Substitutions in a nanobody directed at a GIY-YIG domain-containing protein

The target was a GIY-YIG domain-containing protein from Bacteroidota, and the sequence used may represent a single domain of it. The site lay across a helical surface, neighbouring strands and the loops beside them, and mixed charged, polar and hydrophobic side chains. Structures and outcomes alike were computed rather than measured, each effect coming from a comparison of predicted interfaces.

Target sequence: MRDICCYILWSDMLMKFYTGACQFSLKDRIEKHNNGFYRGQHFSKQANDWRLFLKIEAIDYSHTIRIEQKVKSMKSSINIRNLKKYPELVENLKDSTRN

Starting nanobody: QVQLVESGGGLVRPGGSLRLSCAASGSSISSYDMGWYRQAPGKQRELVARINRGGIPGYADSVKGRFTISRDNAKNAVYLQMNSLKPEDTAVYYCNAADILDVDDQYWGQGTQVTVSS

The predicted pose of the binder on its target:
């Protein structure tokens, strides 16, 4: 099953969010993050405990990228937590990035 | 759903060792990321160690080199070997099971007390 989405992960070890974009398997993508596939050599503090916080479905991969860029621009964990708390914010985000 | 029961806590002198066990029932842990957290009096609960479904461990900086997490899916159990224990390791230790596809889908044990004092 293809997952065309922007995804937000949480790590208890780092106490941080991570935002990415996916067009194939989200489960496989999260597992690759946790197995170190995407980490650089000097990211010794990167976690192996990423878990899905929020999945934001998009109409195509270009849309996922626009959503991802908008989410990354928020820069605040409060803003990210509000996306999960208030579904209308997610719908507004999806609509404003549709093109 | 998963039930988790911790054991192996106790009183130990500084420099000593303990091995914590977490027995799971209800479902296989093979589908879960597993972990140990701890909470000392007056402090927030903190992550100590986690081990993902593929067996890759991760540790808090404060315990690296002293603690080892392992999992045995055949026995449906998770372990924490704690060596070179220090007074600051004193806490209630909790086992955790979590699904990587939903941050809210997780299970906790009741905890086991570890006390390190001379």

Residues were numbered sequentially along each chain, without an antibody numbering scheme. In the starting model, the nanobody's third complementarity-determining region (CDR3) ran alongside the target strand carrying Arg51 and Leu52. CDR2 faced target Glu31, Asn35 and the loop containing Asn48, while the framework covered target Asp12 and Met13. Each step was compared with the parent sequence, the best design up to that point, and only improvements were carried forward.

The first step, N52Q in CDR2, returned a predicted loss of binding. Binder Asn52 had formed a hydrogen bond with target Asn35, and glutamine formed one too. The contacts therefore did not explain the loss, although the longer side chain may have held its amide there less comfortably.

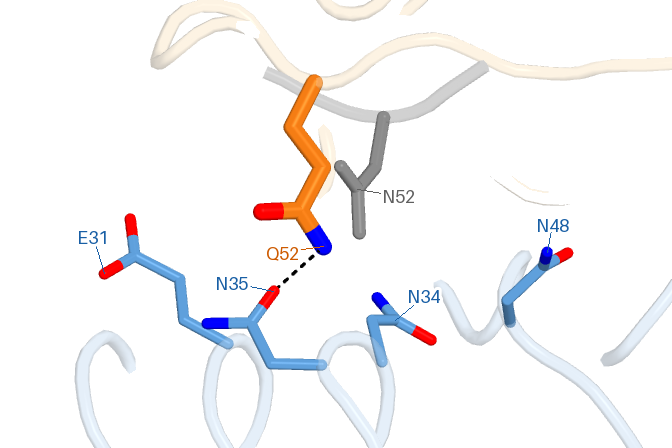
N52Q near target Glu31, Asn34, Asn35 and Asn48, with the old side chain in gray, the new one in orange and the target's residues in blue. These views use one predicted model apiece and draw its polar contacts as dashes; only those that persist from model to model count as bonds in the text.

I100M, in CDR3, was expected to leave binding about as it was. Binder Ile100 had rested against target Ile30 and Glu31 while its backbone paired with that of Leu52. Methionine preserved these contacts and also reached target Lys27, but binder Val103 lost touch with target Trp10, and the two changes may have cancelled. Isoleucine was retained.

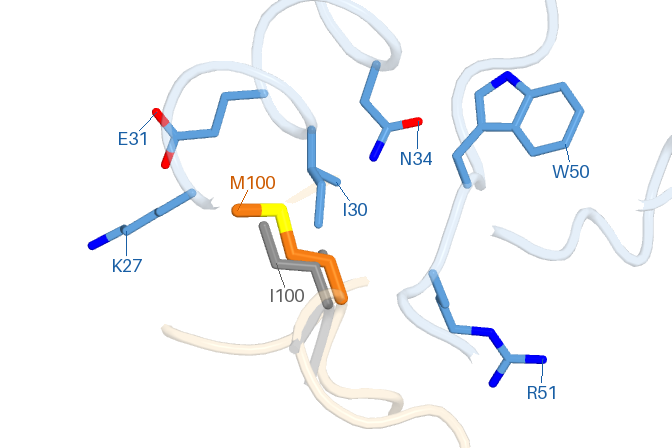
I100M beside target Lys27, Ile30 and Glu31.

As far as predicted binding went, G58V in CDR2 was detrimental. Binder Gly58 had only grazed target Met13 and Asn48. The valine variant could not be placed on the target with confidence, so its contacts were unknown.

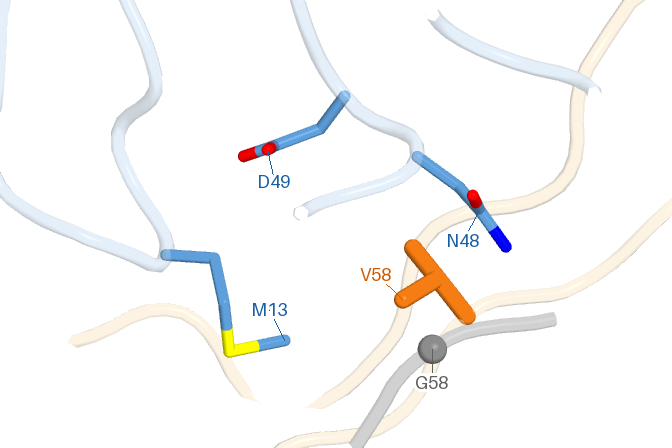
G58V with target Met13, Asn48 and Asp49.

When I100Y and Q106E were made together in CDR3, modelled binding worsened. In the parent sequence, Ile100 lay against the target helix and Gln106 was hydrogen-bonded to target Arg51, whereas the variant gave no reliable arrangement. Tyrosine may have been too bulky, but the loss could not be assigned to either substitution.

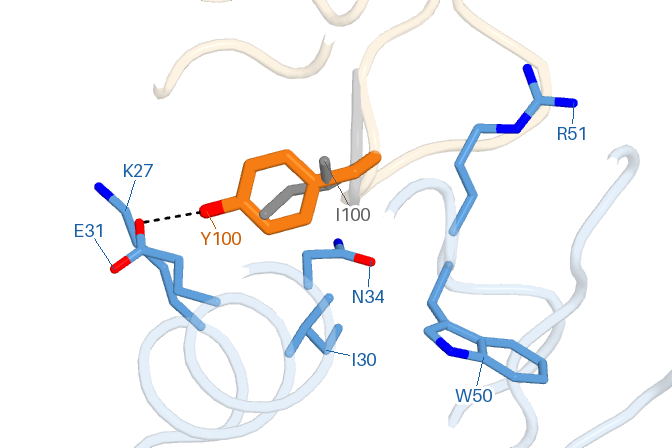
I100Y among target Lys27, Ile30, Glu31 and Asn34.

The G58I variant was set against the parent sequence, and its predicted binding proved inferior. Isoleucine turned glycine's marginal approach to target Met13 and Asn48 into real packing, yet the added contact brought no net benefit. Since valine had also fared worse, a β-branched side chain may have disturbed a backbone conformation that glycine allowed.

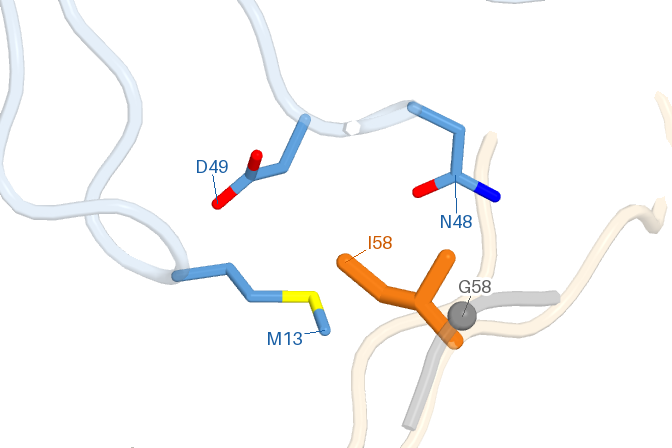
G58I beside target Met13, Asn48 and Asp49.

For L101R in CDR3, the verdict was a large predicted loss. Binder Leu101 had leaned on target Lys27, and the variant had no dependable placement. Lysine offers a hydrocarbon stem that suits leucine, whereas arginine would bring a second positive charge close to its tip, a plausible source of repulsion.

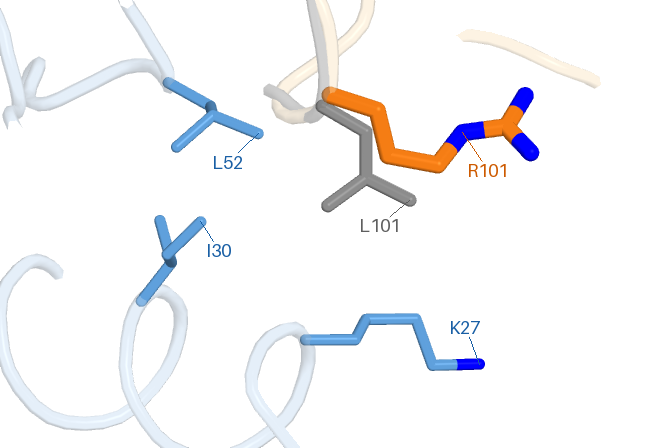
L101R with target Lys27, Ile30 and Leu52.

The CDR2 pair N52S and G58L was expected to weaken binding greatly. Serine may have been too short to keep the bond from binder Asn52 to target Asn35, and leucine added bulk where glycine had skirted target Met13 and Asn48. The complex was too uncertain to support either idea, and the two effects could not be separated.

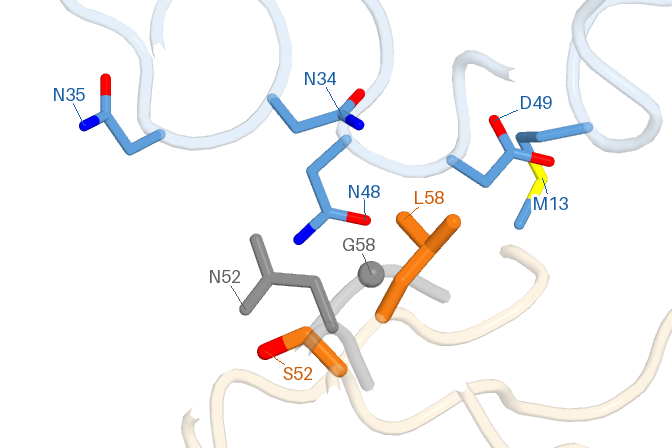
N52S and G58L near target Met13, Asn34, Asn35 and Asn48.

With N52Y alone, the predicted effect on binding was severely detrimental. A large aromatic ring replaced the small amide that had bonded to target Asn35, and no trustworthy pose emerged. Taken with the glutamine result, this suggested that the position had little tolerance for a side chain larger than asparagine.

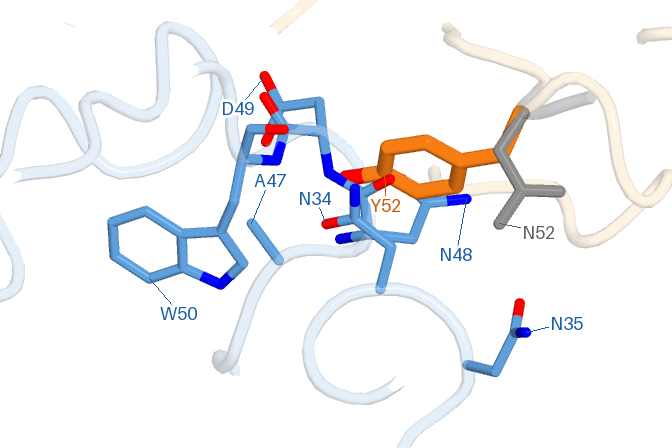
The N52Y variant laid onto the earlier design's pose, near target Asn34, Asn35 and Asn48.

When it came to R50S in CDR2, computed binding improved. Binder Arg50 had lain against target Asp49, but also close to the like charge of target Arg51. Serine gave up that packing and formed a hydrogen bond with target Asn48. Relief of repulsion and the new polar contact probably both helped, and the variant became the parent sequence.

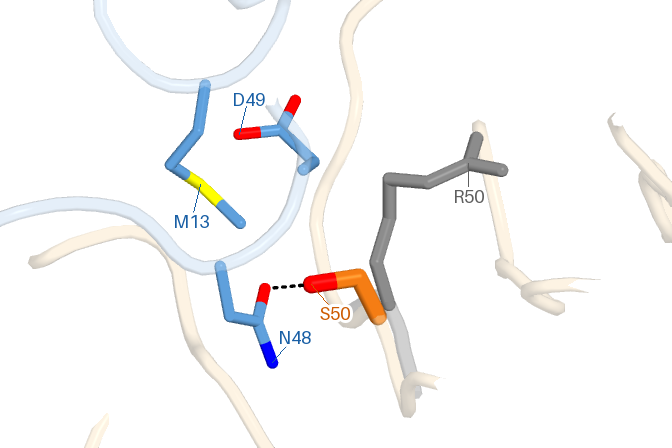
R50S with target Met13, Asn48 and Asp49.

Compared with this new parent sequence, the CDR1 variant D33Q was superior in predicted binding. Binder Asp33 had merely brushed target Asn34 and Asn48. Glutamine formed hydrogen bonds with target Arg51 and the backbone of Asn48, and lay against Asp49, while binder Ser50 gained a backbone hydrogen bond with Asn48. A longer, neutral side chain able both to donate and to accept hydrogen bonds seemed better suited to this loop than a carboxylate near the acidic Asp49. D33Q was carried forward.

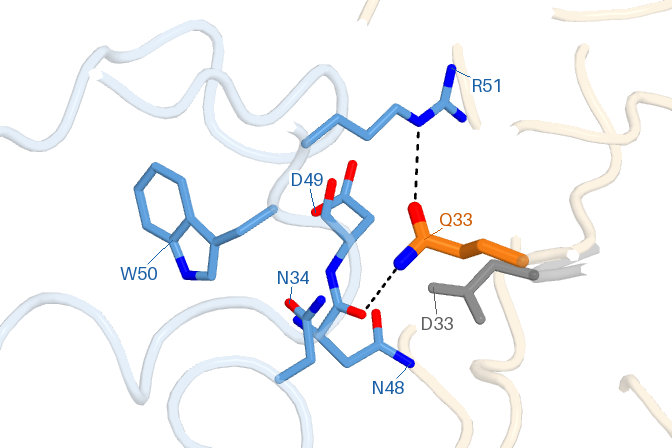
D33Q among target Asn34, Asn48, Asp49 and Arg51.

A98G and D99S, assessed together in CDR3, returned a predicted gain. Binder Ala98 had pressed against target Arg51, which glycine scarcely reached, and position 99 remained at the fringe of that residue. Further along the loop, binder Val103 gained packing with target Leu52. The loop may have settled more closely along the strand, although this step alone did not show which substitution mattered. Both entered the parent sequence.

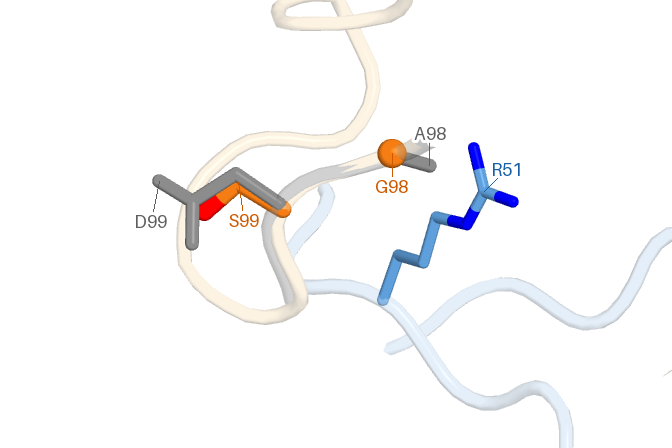
A98G and D99S beside target Arg51.

Q33D combined with I56G in CDR2 was expected to weaken binding. Restoring aspartate removed glutamine's hydrogen bonds to target Asn48 and Arg51 and its contact with Asp49. Binder Gly56 kept the backbone bond to target Asn48 but lost isoleucine's packing against Asn35. The result agreed with the earlier benefit of Gln33, while the share due to I56G remained unknown.

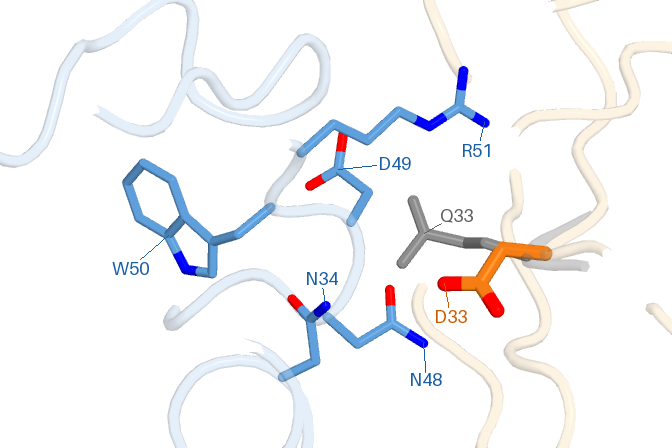
Q33D with target Asn34, Asn48, Asp49 and Arg51.

In terms of modelled binding, Y59D in CDR2 was neutral. Tyrosine and aspartate each made only glancing contact with target Met13, which probably explained why so large a chemical change mattered so little. The parent sequence kept Tyr59.

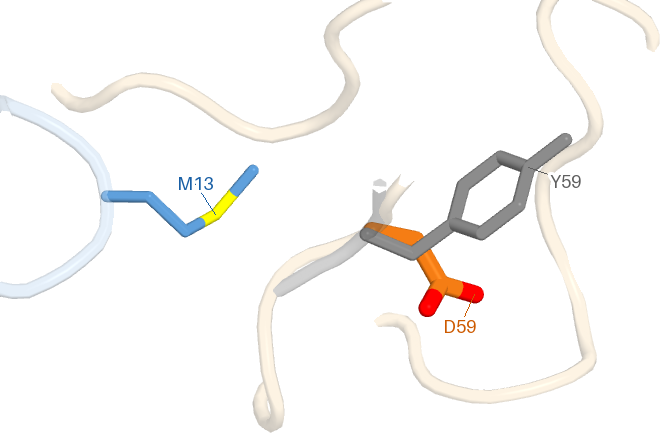
Y59D near target Met13.

With the reversion S99D, predicted binding stayed about where it was. Neither residue did more than graze target Arg51, and although binder Val103 regained contact with target Trp10, no clear benefit followed. Because this variant still carried Gly98, it pointed to A98G as the likely source of the earlier paired gain. Ser99 remained in the parent sequence.

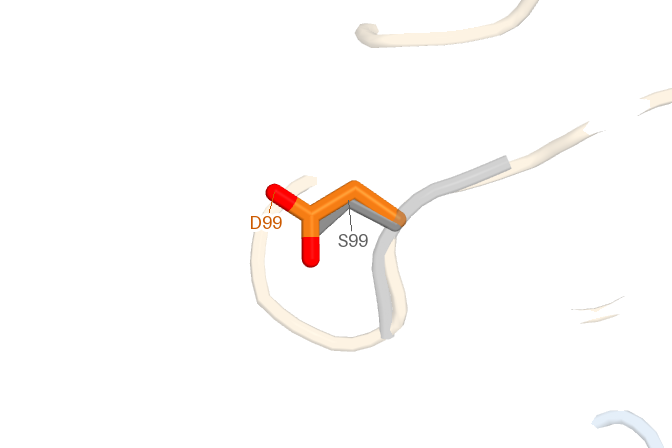
S99D, with no target residue close enough to be drawn.

The CDR3 variant carrying G98R and I100T was set against the parent sequence, and its computed binding was inferior. Binder Arg98 formed a salt bridge with target Asp12 but lay against the similarly charged Arg51. Thr100 kept the backbone pairing with target Leu52 while losing isoleucine's contact with Ile30 and Glu31. Elsewhere, binder Val103 gained a backbone hydrogen bond to target Arg51, but Gln33 lost its bonds to target Asn48 and Arg51, and framework Leu47 parted from target Asp49. Crowded charges, lost hydrophobic contact or both could have outweighed the new bonds.

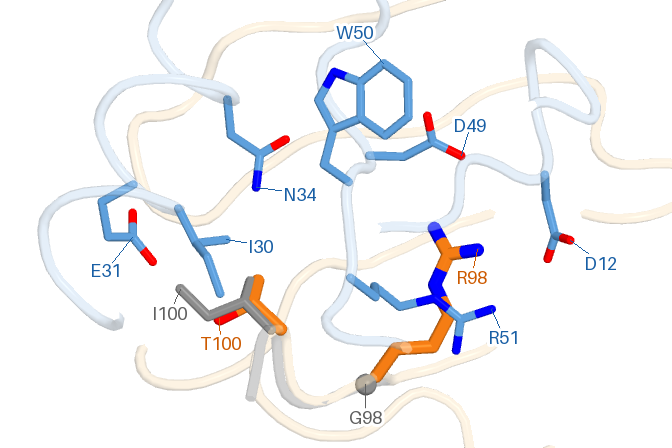
G98R and I100T among target Asp12, Ile30, Glu31 and Arg51.

For I56V with P57R in CDR2, the predicted verdict was neutral. Valine preserved isoleucine's packing against target Asn35 and its backbone bond to Asn48, while position 57 hardly reached target Asn48 as either proline or arginine. The conserved contacts were consistent with the outcome, and neither substitution was adopted.

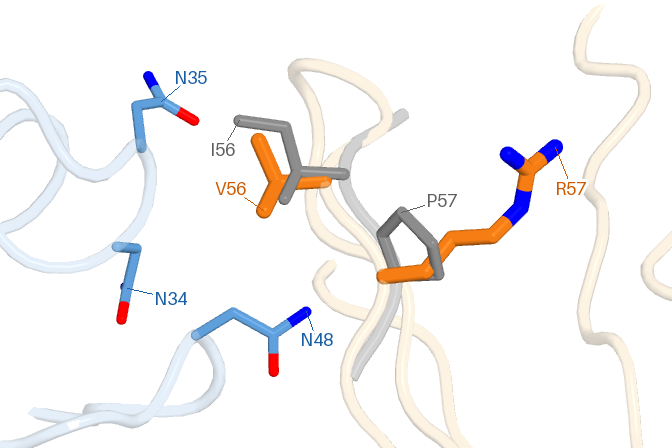
I56V and P57R near target Asn34, Asn35 and Asn48.

The best design overall carried D33Q, R50S, A98G and D99S. It was predicted to bind far better than the starting nanobody, and its interface was modelled with confidence.

Final nanobody: QVQLVESGGGLVRPGGSLRLSCAASGSSISSYQMGWYRQAPGKQRELVASINRGGIPGYADSVKGRFTISRDNAKNAVYLQMNSLKPEDTAVYYCNAGSILDVDDQYWGQGTQVTVSS

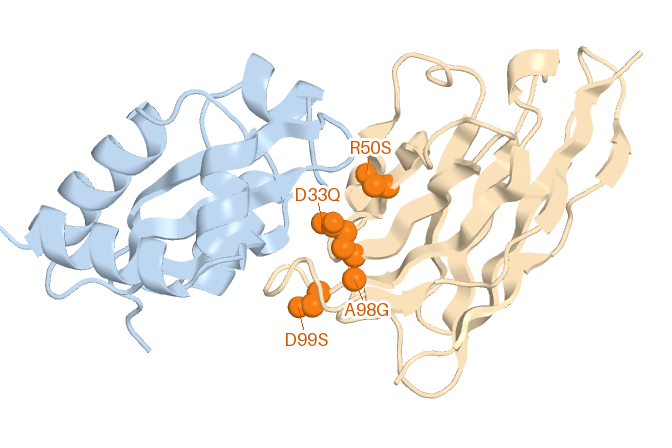
The final complex, with the target in pale blue, the binder in pale orange and the side chains that differ from the start as orange spheres.

Around target Asn48, Asp49 and Arg51, the predictions favored neutral residues of suitable reach: glutamine at binder position 33, a small polar serine at 50 and glycine at 98. Along the target helix they favored a compact amide at 52, bonded to Asn35 and the backbone of Asn34, together with isoleucine or methionine at 100, leucine at 101 and probably a branched hydrophobic residue at 56. The backbones of binder Ile100 and Val103 held CDR3 against target Leu52. The final interface also included salt bridges from binder Arg53 to target Glu31 and from Asp104 to target Lys84, hydrogen bonds from Asn96 and Gln106 to target Arg51, and framework Tyr37 and Leu47 over the target's Asp12–Met13 loop, although none of these was tested on its own.

Binder positions 59 and 99, and perhaps 57, appeared tolerant of change. The predictions argued against enlarging Asn52, replacing Gly58 with a branched side chain, or placing arginine at 101 beside target Lys27, at 50 beside target Arg51, or possibly at 98. On the whole they favored a binder that met the polar loop with well-placed hydrogen bonds and kept its hydrophobic contact with the helix.